The surface this minibinder covered on Aurora kinase from Digenea was mostly β-sheet: an exposed strand edge beside a patch of aromatic side chains, with charged residues around the rim. Every structure here was computed, and each verdict on binding is a prediction from a modeled interface, not a measurement.

Target sequence: MNQVQREIEIQSHLKHPNIVRMYSYFYDTKRIYLVLEYVPRGELSKDITRFGRFGDNRAATYVYQLSKALSYCHQNDVIHRDIKPENILLGTRGEVKIADFGSAVHLPASRRMTTFGTLNYLAPEMFHLECVHDHRVDIWSLGILTFEMLTGYLPFDGKNYQEISEKIQTADVLYPDVLDLGAIKLITNMLKKLSSQRVSLSEIDNYDWIKMHAEFSISQCTAALQDWENASNQNSTCPSSSSYDCSSTFVNTFLND

Starting binder, 63 residues: MRITAEDIPASRPRGFILGDDDDPEILSVEPDPNNPDDEDQVVVHVRNDRGREKFVTVIVKPR

Modelled complex:
Amino acid sequence: MNQVQREIEIQSHLKHPNIVRMYSYFYDTKRIYLVLEYVPRGELSKDITRFGRFGDNRAATYVYQLSKALSYCHQNDVIHRDIKPENILLGTRGEVKIADFGSAVHLPASRRMTTFGTLNYLAPEMFHLECVHDHRVDIWSLGILTFEMLTGYLPFDGKNYQEISEKIQTADVLYPDVLDLGAIKLITNMLKKLSSQRVSLSEIDNYDWIKMHAEFSISQCTAALQDWENASNQNSTCPSSSSYDCSSTFVNTFLND
Amino acid sequence: MRITAEDIPASRPRGFILGDDDDPEILSVEPDPNNPDDEDQVVVHVRNDRGREKFVTVIVKPR
């Protein structure tokens, strides 16, 4: 079964509020056309770039929603294998939706990935020649995403494949001082080198960081969306780029009364 | 090459489902506002026979 046929077979059967719906497909002699739910606010990756990083409320809300969507996938014997900000879309009600099941497989998985994109989200076991893995690769990628949402950068980065691979397989995370200790606890438990030691998706709701910061209902997410869109003023006060900036009025206009 | 309305069947092809509706009218085919340079991804505006409208994303892949 080729990659596109597998994508159709997997995604057409998934129905979850945090997963992009596939309505249908059709084809001609040259091309296959996937008809998908339109998610208007675009990729999470662009919002991370736009805001630099997210506060705990937004990040915890997305981790909660993604944990529910991934748990649904795993209950249906589906591993996504490509969780990263480019594959998370933003809905109009403050929700996120998982997209792009082109790397997805059914359990059990021992199949080598044939597409090399962004390496920074791959679990350590994905770098082994036989690439024996299970659903816990998605838990690792969620941990990388959680770190990136809170910090604006990747925990395992480098100049080339070899450097990134070595850092991932060592799995030593350096946390900035600004992170909530509850977030650090959750990220650490998602980023265990040994997949058997990783927190299960069902346990994520029990973490204090999630309980304290996440919005659990769509109405709460919709209400929070305005605050999330305004948060860029706080994160833009200390850019790493040029200090020459006429935006002092911009900073003042963001000050909460 | 970016797909156009002529590339999308006016009648229901095998597997094309738009809610409980059949034979949706295509109102427009536009570049995806979030990925305007991606010629393999478009947003299609459709209307059913009851006048309800929907936007869908159509992604094109080689067969």

In the starting model, the binder's third strand ran along that edge, with T57, I59 and K61 making backbone hydrogen bonds to target L36, L34 and I32. A binder loop carrying I8, P9, P13 and F16 lay over target F26. Each variant was built on the best binder so far, called the baseline, and compared with it.

The mutation F16→E was predicted to leave binding about the same. The phenylalanine had rested against target F26 and V35, whereas the glutamate formed a salt bridge with target K15. The new charge pair may have offset the lost hydrophobic contact. The starting design remained the baseline.

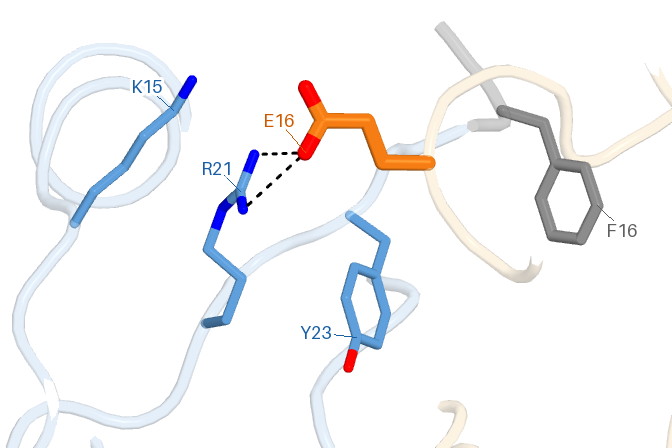
F16→E near target K15, R21 and Y23, with the old binder laid onto the new pose, the old side chain gray, the new one orange and target residues blue. Throughout, dashed lines are the polar contacts of just the one model drawn; the text counts only contacts that most of the models share.

Together, R12→A and V60→R were expected to enhance affinity. Position 12 had no steady target contact before or after. Like the valine, binder R60 lay against target R31 and Y33, but it brought a positive charge close to R31, which lost its salt bridge to binder D7. These contacts did not explain the gain, and neither mutation was tested alone. Both entered the baseline.

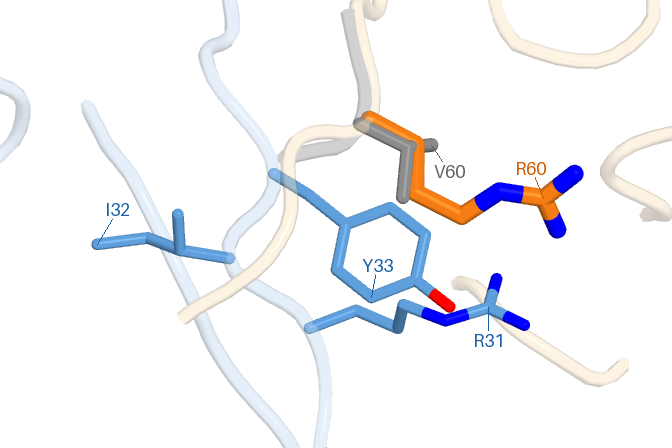
V60→R beside target R31, I32 and Y33.

At the binder's C-terminus, R63→I made little difference to predicted affinity. Isoleucine kept the backbone hydrogen bond with target K30 and the packing against K30 and R31. It gave up contact with target Y27 and a hydrogen bond to the backbone of target D28, suggesting that these added little. The baseline kept R63.

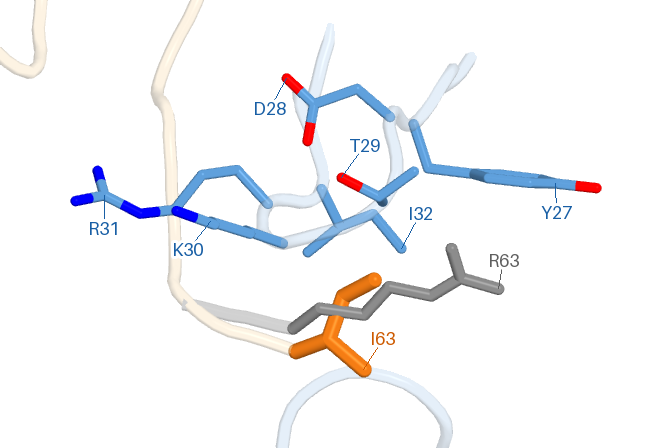
R63→I with target Y27, D28, T29, K30, R31 and I32.

With I17→W, binding was expected to stay much as it was. The isoleucine had only grazed target S24 and V35, and the tryptophan found no lasting partner despite its larger surface. It was not carried forward.

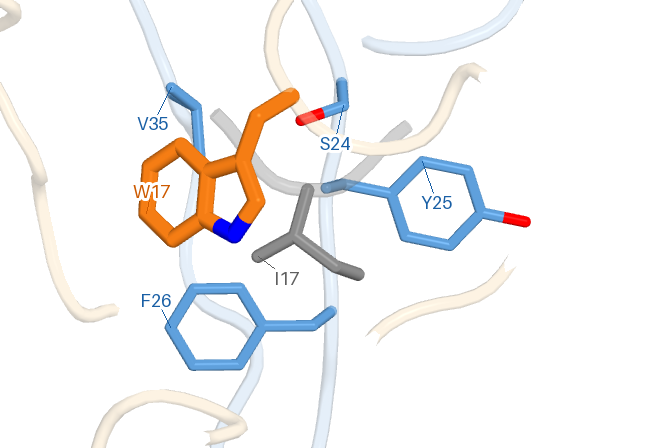
I17→W near target S24, Y25, F26 and V35.

The F16→Q variant was predicted to be about as stable a partner as the baseline. By now the phenylalanine merely brushed target Y23 and S24, and glutamine just reached Y23, so there was apparently little packing to lose. The binder kept F16.

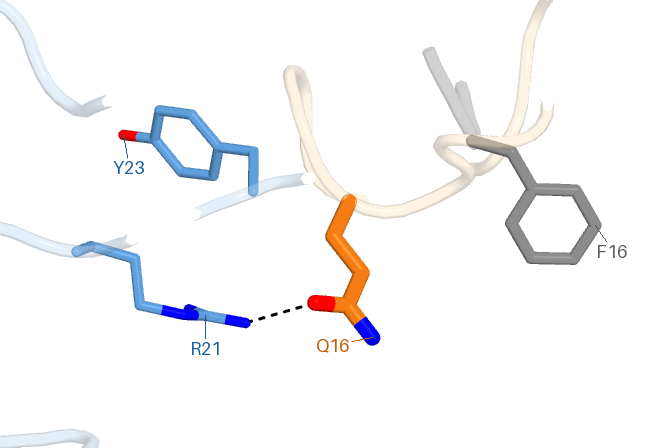
F16→Q near target R21 and Y23, with the old binder laid onto the new pose.

P13→L was predicted to boost binding. Although the proline had touched target F26 in the starting model, it had no consistent contact in this baseline. Leucine settled against target V35, probably because its longer nonpolar side chain could reach that hydrophobic spot. Removing proline may also have let the loop adjust. L13 joined the baseline.

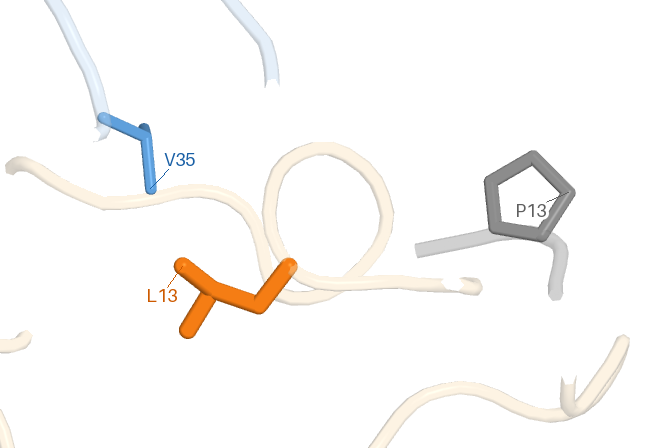
P13→L beside target V35, with the old binder laid onto the new pose.

Tried on this baseline, F16→E was predicted to stabilize the complex. The phenylalanine had leaned on target Y23. Glutamate kept that contact, lay against target R21 and formed a salt bridge with it, while binder I17 also came to rest on Y23. The same mutation had been neutral when it paired with target K15, so its value seemed to depend on how the intervening mutations had positioned the loop. E16 was carried forward.

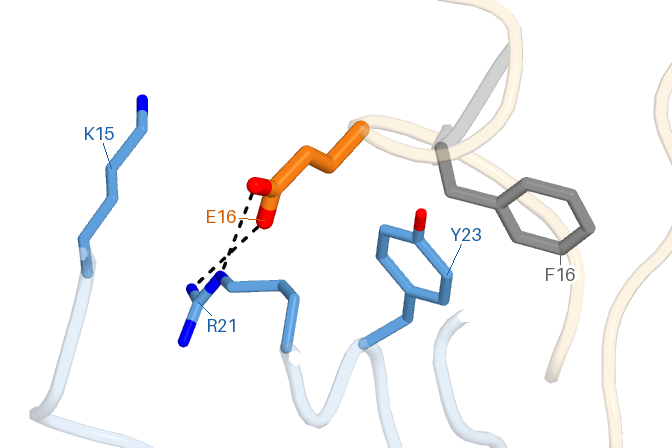
F16→E with target K15, R21 and Y23.

K61→R left expected affinity essentially unchanged. Arginine preserved the salt bridge to target E7 and the backbone hydrogen bond with target I32, but lost the lysine's packing against target V4 and L34. Either positive side chain appeared to serve here, and K61 stayed.

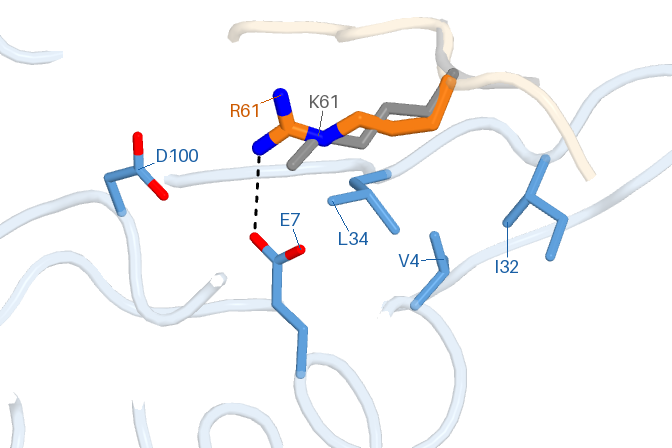
K61→R among target V4, E7, I32, L34 and D100.

The mutation K54→L was predicted to diminish binding. The lysine had made only glancing contact with target Y23, and leucine made none that lasted. Binder E16, however, lost its packing against target R21 and Y23, so the cost may have been indirect. The baseline retained K54.

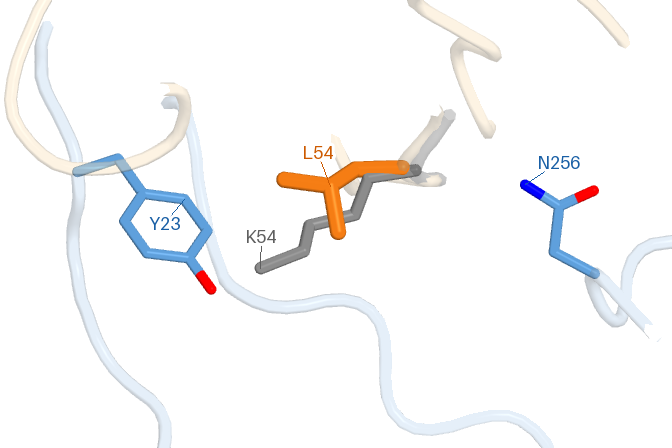
K54→L near target Y23 and N256.

I17→K was expected to reduce affinity. Lysine still touched target Y23, as isoleucine had, but it also pressed against the positively charged target R21. Binder E16 lost its salt bridge to R21 and its packing with both residues. Repulsion between like charges probably disrupted this cluster, and the mutation was dropped.

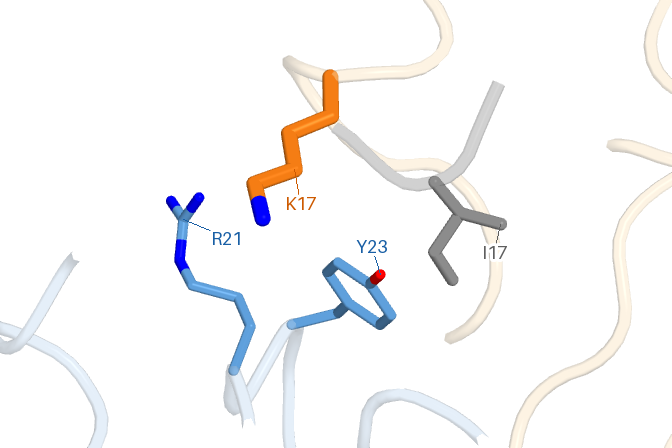
I17→K near target R21 and Y23, with the old binder laid onto the new pose.

A12→L was predicted to destabilize the complex severely. In this baseline the alanine sat against target F26 and made a backbone hydrogen bond to target S24. Leucine kept both interactions, and the only loss was the packing of binder E16 against target R21, which hardly explained so large a drop. One possibility is that the loop had too little room for a bulky side chain. A12 stayed.

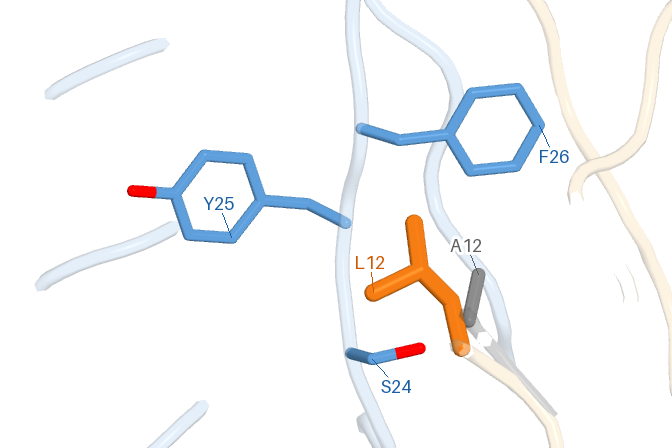
A12→L beside target S24, Y25 and F26.

Combining K54→M with R60→S was expected to diminish binding. Methionine skimmed target Y23 much as lysine had. Serine removed the like-charge pairing with target R31, hydrogen-bonded to it, and stayed in contact with both R31 and Y33. Elsewhere, though, binder R2 moved its own positive charge against target R31, binder E16 lost its packing with target R21 and Y23, and binder K61 lost contact with target L34. The cost could not be assigned to either mutation, and neither was kept.

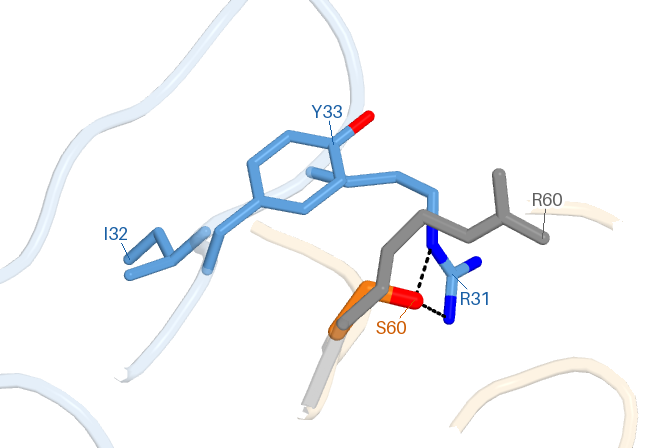
R60→S beside target R31, I32 and Y33.

The pair N48→S and D49→P had no clear effect on predicted binding. Neither position engaged the target steadily before or after, which fit the result. The baseline was unchanged.

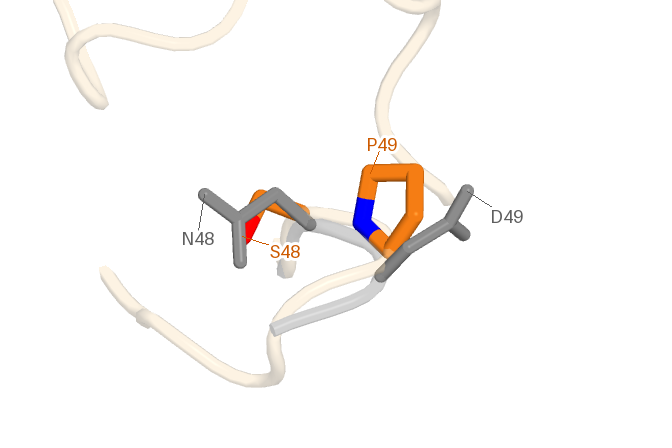
N48→S and D49→P, with no target residue close enough to be drawn.

A variant carrying E16→Y and K61→L was predicted to reduce affinity. Tyrosine still lay against target Y23 but lost both the packing and the salt bridge with target R21. Leucine kept the contacts with target V4, L34 and I32 but could not pair with target E7. The lost charge pairs were the likely cause, although their shares could not be separated. Both mutations were set aside.

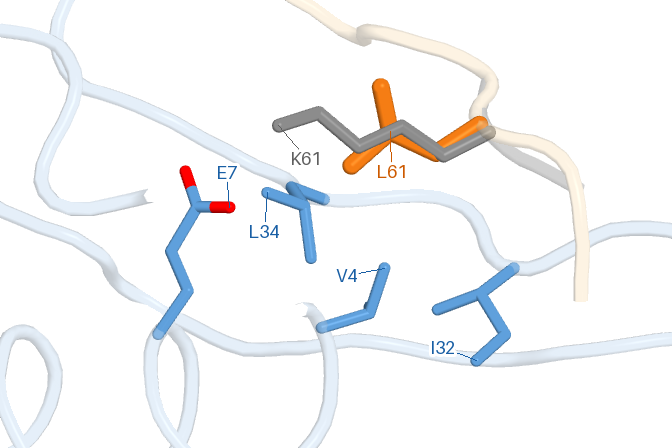
K61→L among target V4, E7, I32 and L34.

V58→W was expected to reduce affinity sharply. The valine had nestled against target F26 and Y33. Tryptophan contacted target F26 and V35 instead, and binder I8 lost its hold on F26. The large ring probably crowded a site that suited a compact side chain, and V58 was retained.

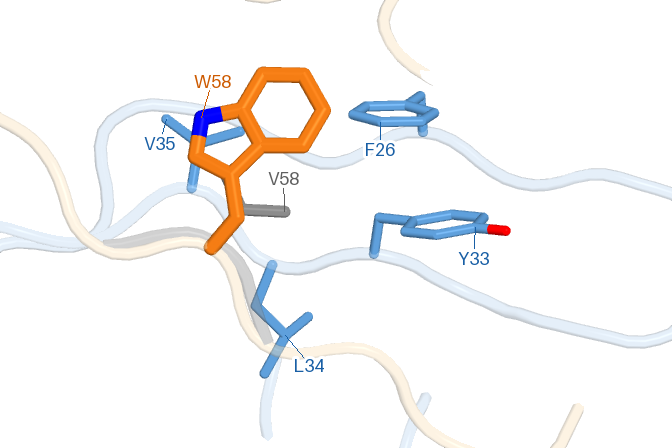
V58→W with target F26, Y33, L34 and V35.

The best design overall carried R12→A, P13→L, F16→E and V60→R. It was predicted to bind far better than the start, and its interface was modeled with confidence.

Final binder: MRITAEDIPASALRGEILGDDDDPEILSVEPDPNNPDDEDQVVVHVRNDRGREKFVTVIRKPR

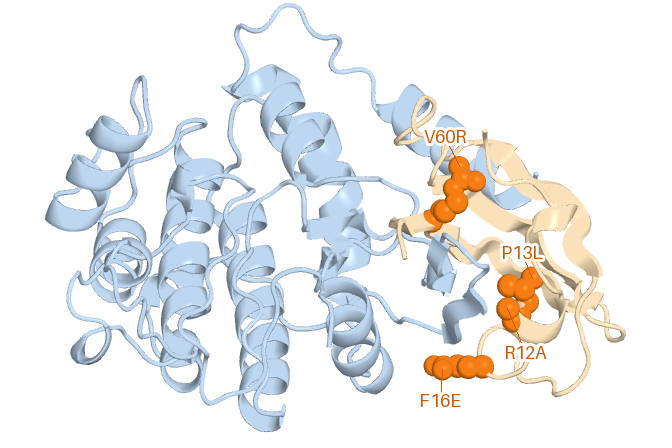
The whole final complex, with the target pale blue, the binder pale orange and side chains that differ from the start shown as orange spheres.

Against this target, the predictions favored a binder strand paired with the sheet edge through the backbones of positions 57, 59 and 61, with nonpolar side chains covering the neighboring surface. Compact residues suited binder positions 12 and 58, next to target F26, while L13 reached target V35 and I17 met target Y23. At the rim, the models preferred complementary charges: glutamate at binder position 16, provided the loop presented it to target R21, and lysine or arginine at 61, facing target E7. Binder K54 and R60 also belonged to the favored design, for less clear reasons, whereas positions 48, 49 and 63 tolerated the substitutions tried. The predictions argued against bulk at 12 or 58, a positive charge at 17, leucine at 54, and giving up both salt bridges at once.